Student: The target is the transcriptional regulator MraZ from Parvularculaceae.

Target sequence: MLRSAETLFLGSHINKVDAKGRIAAPADFRRALKLDAFNGFYCVPSLLGPYLDCGGANFIENLQAMIAALDPYDPDRAALQETLIGQARPIPFDGDGRFILPQPLREHARIGERALLMGCGETFQIRDAQGAEERLAAATERARRALGKLRNPPPLQIGGGAR

Starting binder: EDEEEDDMGEGETEEEYYERMMRKQVRRLIRRVRRLMRRGQFRRARRLLERFIRFFKMFNSDPELLRALERLLREIERQQ

Predicted structure:
Amino acid sequence: MLRSAETLFLGSHINKVDAKGRIAAPADFRRALKLDAFNGFYCVPSLLGPYLDCGGANFIENLQAMIAALDPYDPDRAALQETLIGQARPIPFDGDGRFILPQPLREHARIGERALLMGCGETFQIRDAQGAEERLAAATERARRALGKLRNPPPLQIGGGAR
Amino acid sequence: EDEEEDDMGEGETEEEYYERMMRKQVRRLIRRVRRLMRRGQFRRARRLLERFIRFFKMFNSDPELLRALERLLREIERQQ
Repeated sequence: MLRSAETLFLGSHINKVDAKGRIAAPADFRRALKLDAFNGFYCVPSLLGPYLDCGGANFIENLQAMIAALDPYDPDRAALQETLIGQARPIPFDGDGRFILPQPLREHARIGERALLMGCGETFQIRDAQGAEERLAAATERARRALGKLRNPPPLQIGGGAR
Repeated sequence: EDEEEDDMGEGETEEEYYERMMRKQVRRLIRRVRRLMRRGQFRRARRLLERFIRFFKMFNSDPELLRALERLLREIERQQ
């Protein structure tokens, strides 16, 4: 990856949904998006659960590339195009760095009074914030058991020399 | 800022709001492009505008806005 840490979505934020449905975008997420010509982000309803997958221009480009790699005559390709790209929305920031989710996306993610914005590296997720501590606790236990599945990348030469 | 009417207006549908916000994005982009052109930075102006047009076509195809963007692109090409 050629992106610096300034262009990654890191950390988690819980922000209020105000009376008009506005949510503040975390400042570090807005910085990660600044290289895009569009002042905002792109948002797709996840097929895996009640949450949204979000990111900048590269997120949508990568999604299109993955779908385009499927056989052009595979009916699954058309289904993925319709449900992912066809349901994607550009979400503009307002002058205060807040945004409003369209109703179909709010309903998909079941957003209540608070939203969780969770960085995932090249992308981020938006979820309802209720139950976030319990979800993290459960994920931590699963990750502890799965830690051995991580593979080190090929070794790097530390200090320049091997004997 | 708060002085720009970013809030969804009374009686405005969500789709009308997003259309209005997209028009603001287009106006803001055009100002950036024209500033670059005034500074003689035509290659940078062209690259910025081409990137935005690509995204604009992907999610929004308002013909009037697209034509305005394409006219500006042709203006830049004339200056090179």

Tutor: All structures and binding effects here are computed predictions, not experimental measurements.

Student: The first trial replaces E with H at position 1, in the binder's opening loop. What happens?

Tutor: The design is about level by the score, so the starting sequence remains the running best. Neither glutamate nor histidine keeps up a contact with the target, which probably explains the indifference.

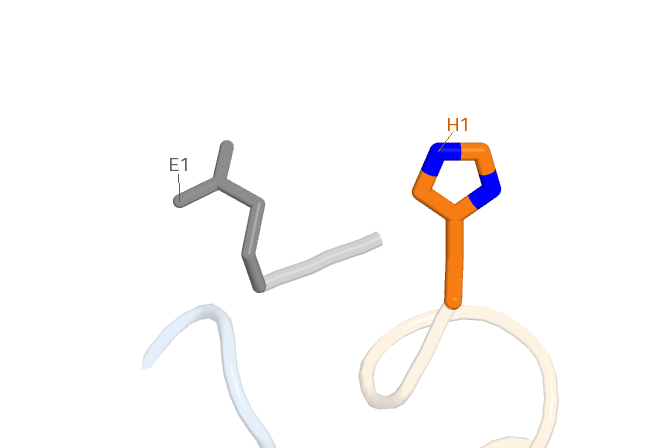
E to H at position 1, with the old binder laid onto the new pose; close-ups show old side chains in gray, new ones in orange and target residues in blue, though none is near enough here. Each close-up shows one of several predicted models, with close polar atoms joined by dashes; the discussion ignores those that don't recur across predictions.

Student: What about Y to F at position 18 with R to Y at position 28, both in helix 1?

Tutor: The modelled interface improves, and both replacements enter the running best. The binder's Y18 rests against target P92 and P102 and hydrogen-bonds to the backbone of I100. F18 gives up that bond but nestles against all three residues, a nonpolar patch that plausibly suits a ring without a hydroxyl. Binder R28 only grazes target N39, and Y28 has no lasting partner. The two effects cannot be separated.

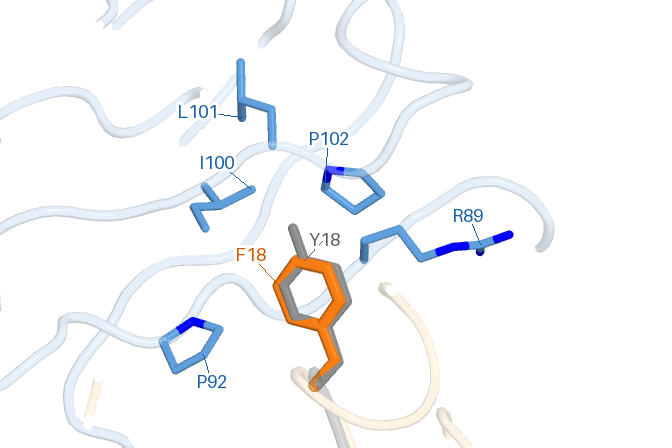
Y to F at position 18, with target P92, I100 and P102.

Student: How does M to A at position 8, in the loop, fare alongside E to K at position 14, in helix 1?

Tutor: The pair is predicted to destabilize the complex greatly and is dropped. Binder E14 forms a salt bridge with target R106 and a hydrogen bond to the Q103 backbone. Lysine reaches target I100 and bonds to Q103, but puts a positive charge beside R106, so repulsion is a likely contributor. Binder M8 has no persistent contact and A8 just brushes target K20, though that replacement may matter too.

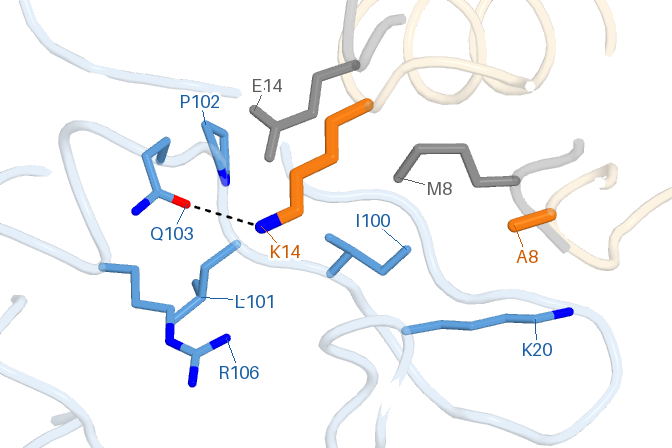
E to K at position 14 and M to A at position 8, with target K20, I100, Q103 and R106.

Student: And E to I at position 14, with F to Y at position 59 in helix 2?

Tutor: That design is inferior to the running best by the score. Isoleucine trades the polar links to target Q103 and R106 for nonpolar contact with I100 and P102. Binder Y59 keeps the phenylalanine's contacts with target Y42 and P90 but loses A88. Elsewhere, binder M8 picks up target K20 and I100, while binder F18 shifts from target I100 to I91. The missing salt bridge may hurt, but this trial isolates neither replacement.

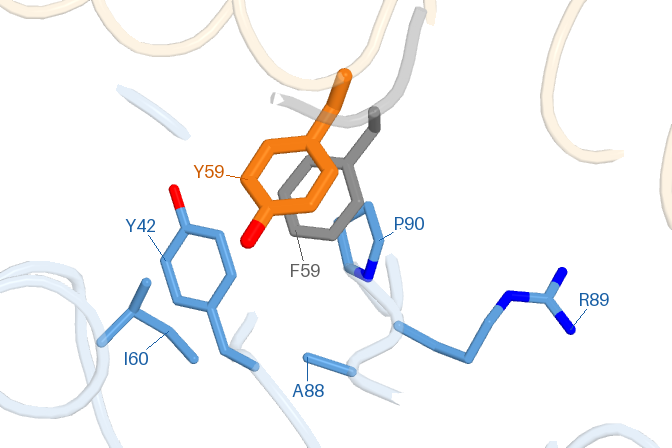
F to Y at position 59, with target Y42, A88 and P90.

Student: What comes of Q to Y at position 25 and F to W at position 55, one in each helix?

Tutor: The modelled interface deteriorates sharply, and neither is kept. In the running best, Q25 lies against target F38 and N39 and bonds to the N39 backbone, while binder F55 meets target Y42, A57 and E61. The variant cannot be placed reliably, so its contacts are unknown. One or both larger side chains may be too bulky.

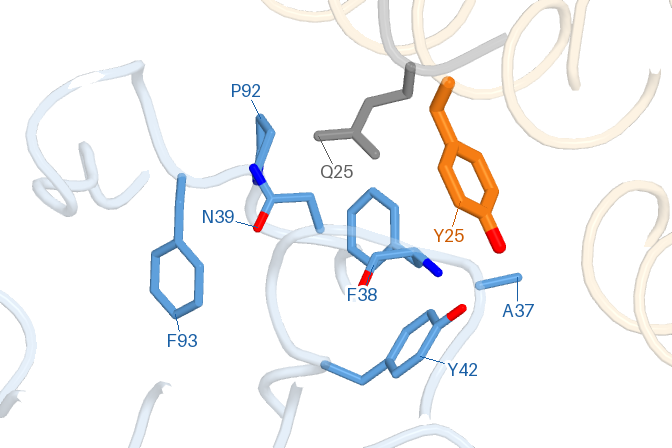
Q to Y at position 25, with target F38, N39 and P92.

Student: Next is E to D at position 14 with R to Y at position 32, also in helix 1.

Tutor: These are predicted to destabilize the complex, so the running best stands. Aspartate retains the charge, yet loses the bonds to target R106 and Q103 and only skims I100, L101 and Q103. Being one carbon shorter, it may lack the reach. The binder also loses a faint contact between R32 and target A37, so the blame could be shared.

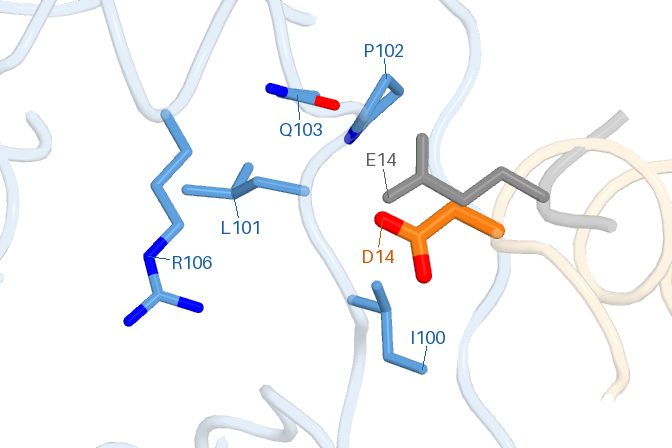
E to D at position 14, with target I100, L101, Q103 and R106.

Student: What does E to L at position 14 do alone?

Tutor: By the score it is inferior, and E14 stays. Like isoleucine, leucine settles against target I100 and P102, and binder F18 again moves from target I100 to I91. The bonds to target Q103 and R106 are gone. Since this replacement comes alone, it suggests more directly that nonpolar contact cannot make up for glutamate's charge and reach.

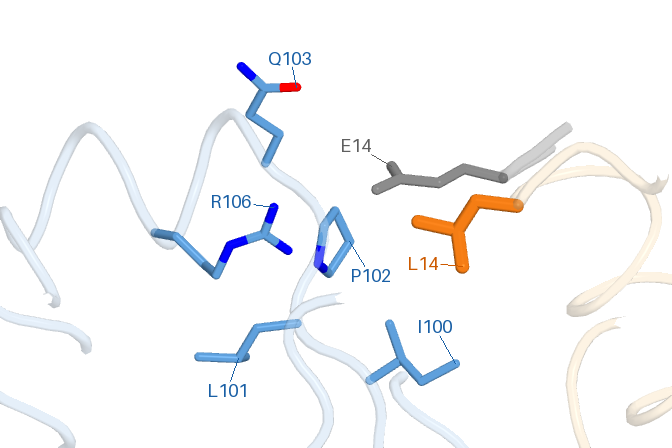
E to L at position 14, with target I100, P102, Q103 and R106.

Student: How about F to L at position 52, in helix 2?

Tutor: The modelled interface deteriorates, so F52 is retained. Its ring touches target A37 and F38, whereas leucine holds no regular contact across the interface. Binder L29 now meets target A37, apparently without compensating. The larger ring seems necessary to reach this target loop.

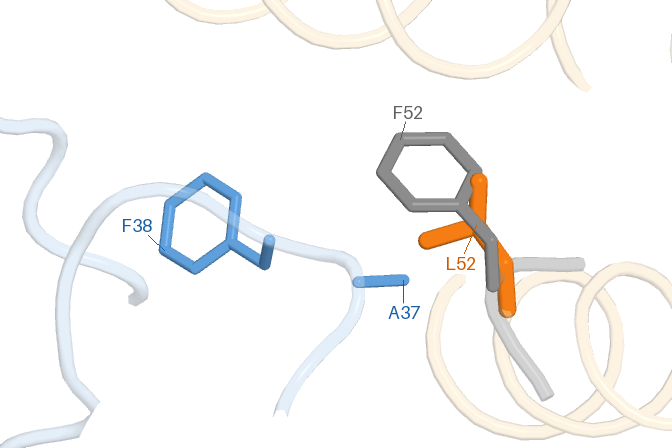
F to L at position 52, with target A37 and F38.

Student: And Y to E at position 17, in helix 1?

Tutor: It is far inferior by the score and is discarded. Binder Y17 leans on target I100, while the glutamate variant has no dependable bound arrangement to inspect. A reasonable inference is that a charged group substitutes poorly for an aromatic ring against a hydrophobic side chain.

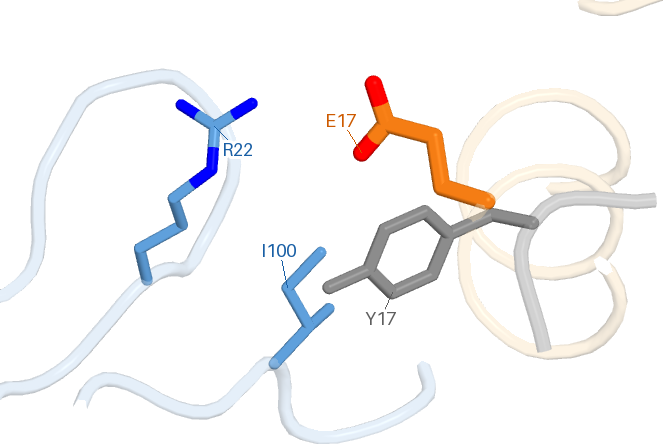
Y to E at position 17, with target R22 and I100.

Student: What follows from Q to D at position 25?

Tutor: This replacement is predicted to destabilize the complex, so Q25 remains. Aspartate still touches target F38 but loses N39, including the backbone hydrogen bond. Glutamine is longer, and its amide can donate a hydrogen bond as a carboxylate cannot; either difference could matter.

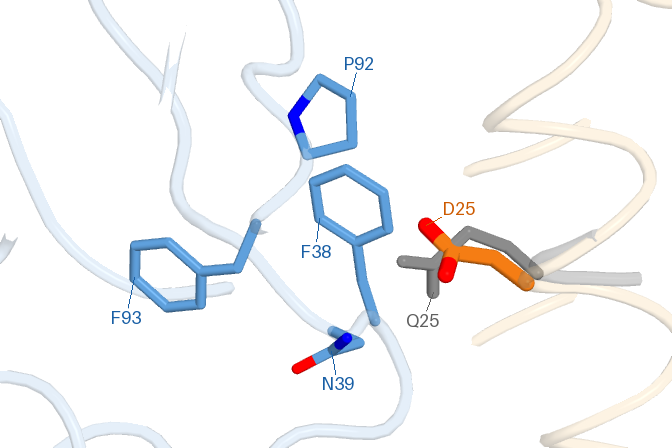
Q to D at position 25, with target F38 and N39.

Student: Back in the opening loop, what about D to E at position 6?

Tutor: The modelled interface is essentially unchanged, as is the running best. Both acids lie against target D94 and hydrogen-bond to the G95 backbone. Glutamate's charge sits near that of target D94, with no evident net cost.

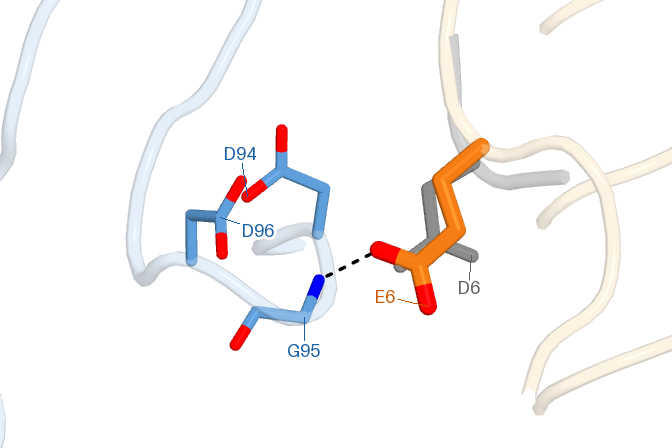
D to E at position 6, with target D94, G95 and D96.

Student: What happens with F to L at position 55?

Tutor: It is predicted to stabilize the complex and joins the running best. Leucine touches the same target residues as phenylalanine, Y42, A57 and E61, so the contacts alone do not explain the gain. Perhaps a smaller hydrophobic side chain fits more comfortably there.

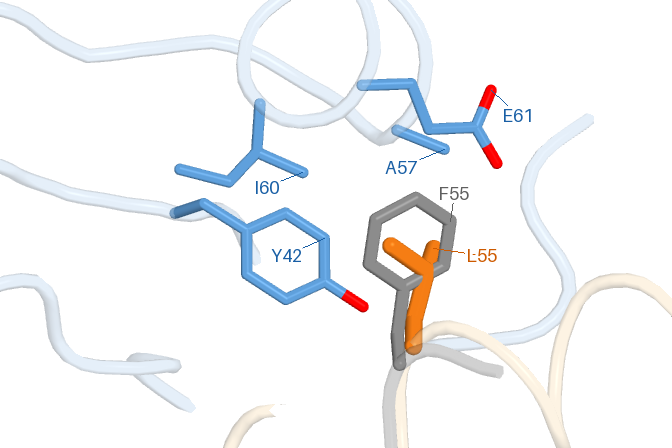
F to L at position 55, with target Y42, A57 and E61.

Student: On this new background, how does D to E at position 6 fare?

Tutor: Again it is roughly even by the score, and D6 stays. Either acid bonds to the backbone of target G95 and sits against the similarly charged D94. An added contact between binder D7 and target R22 brings no clear benefit.

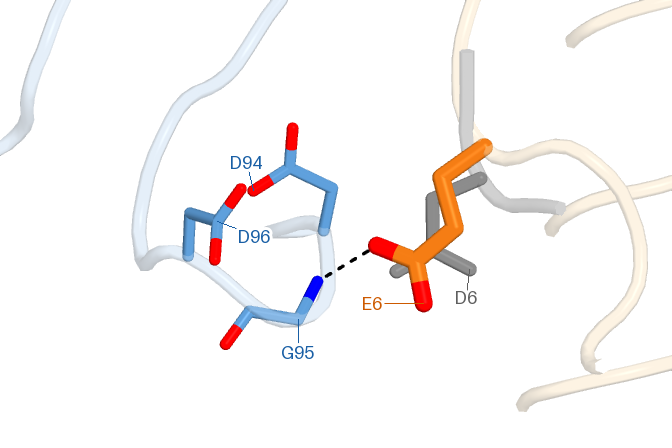
D to E at position 6, beside target D94 and G95.

Student: Consider R to I at position 51 with L to P at position 55, both in helix 2.

Tutor: The predicted stability is about the same, and neither is adopted. Binder R51 contacts target A57, hydrogen-bonds to N58 and forms a salt bridge with E61; isoleucine merely grazes target L35, D36 and A37. Of leucine's partners, proline keeps only target Y42. Meanwhile, binder D7 gains a salt bridge to target R98, and binder R54 and M58 settle against target E61 and I60, respectively. Those gains may offset the losses, although proline usually strains a helix.

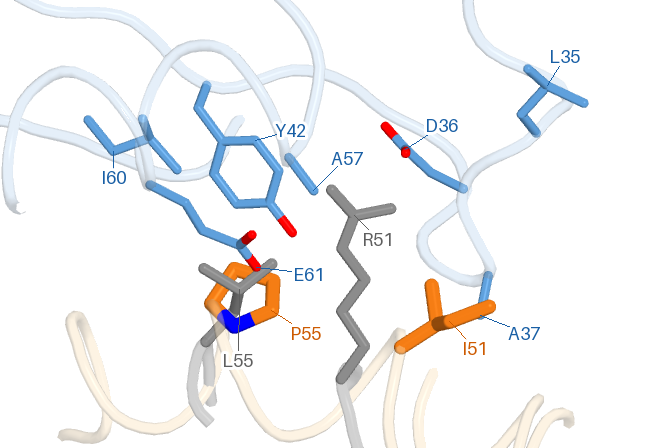
R to I at position 51 and L to P at position 55, with target A37, Y42, A57 and E61.

Student: What about F to K at position 18 together with L to Q at position 55?

Tutor: The modelled interface deteriorates severely, and the running best holds. Lysine abandons the ring's contacts with target P92, I100 and P102 and scarcely reaches P90. Glutamine still meets target Y42 and A57 and hydrogen-bonds to E61, while the backbone of binder M8 bonds to target K20. Vacating the nonpolar patch is a plausible cause, but both replacements remove hydrophobic side chains and neither is tested alone.

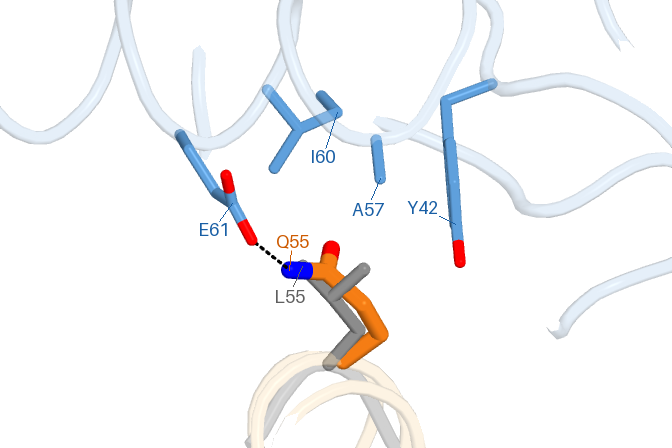
L to Q at position 55, with target Y42, A57 and E61.

Student: And R to Q at position 51?

Tutor: This design is superior by the score and becomes the running best. Glutamine gives up arginine's links to target N58 and E61, keeps A57, and hydrogen-bonds to the A37 backbone. Binder L29 also comes against target A37. Securing that loop may be worth more than the lost salt bridge, especially as binder R54 pairs with target E61.

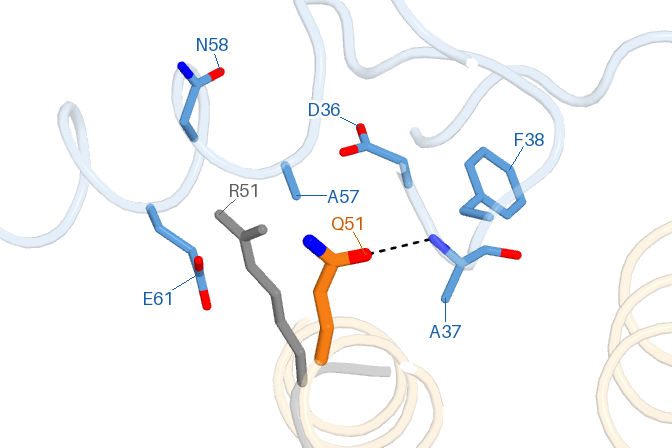
R to Q at position 51, with target A37, A57, N58 and E61.

Student: Which design is best overall?

Tutor: The one carrying Y to F at position 18, R to Y at position 28, R to Q at position 51 and F to L at position 55. It is far superior to the start by the score, and its interface is predicted with confidence.

Final binder: EDEEEDDMGEGETEEEYFERMMRKQVRYLIRRVRRLMRRGQFRRARRLLEQFIRLFKMFNSDPELLRALERLLREIERQQ

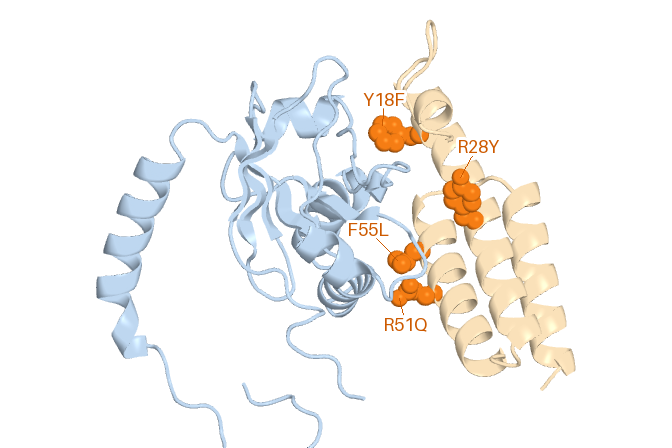
The whole final complex, with the target pale blue, the binder pale orange and side chains that differ from the start as orange spheres.

Student: So what does this target want from a binder?

Tutor: In helix 1, the predictions favor glutamate at position 14 for target R106 and Q103, aromatic rings at positions 17 and 18 for the target patch of P92, I100 and P102, and glutamine at position 25 for the backbone of target N39.

In helix 2, they favor glutamine at position 51 and phenylalanine at position 52 against the target loop bearing A37 and F38, with leucine at position 55 beside target Y42. Binder F59 also covers target Y42 and P90, binder M21 and M22 add nonpolar contact, and binder D7 pairs with target K20 and R22, though no trial isolates their contributions. Positions 1 and 6 tolerate the replacements tried.

The predictions argue against leucine at binder position 14 or 52 and against an acid at position 17 or 25. With less certainty, because the replacements come in pairs, they also discourage shortening or reversing the charged side chain at position 14, putting lysine at position 18, and enlarging positions 25 and 55 together.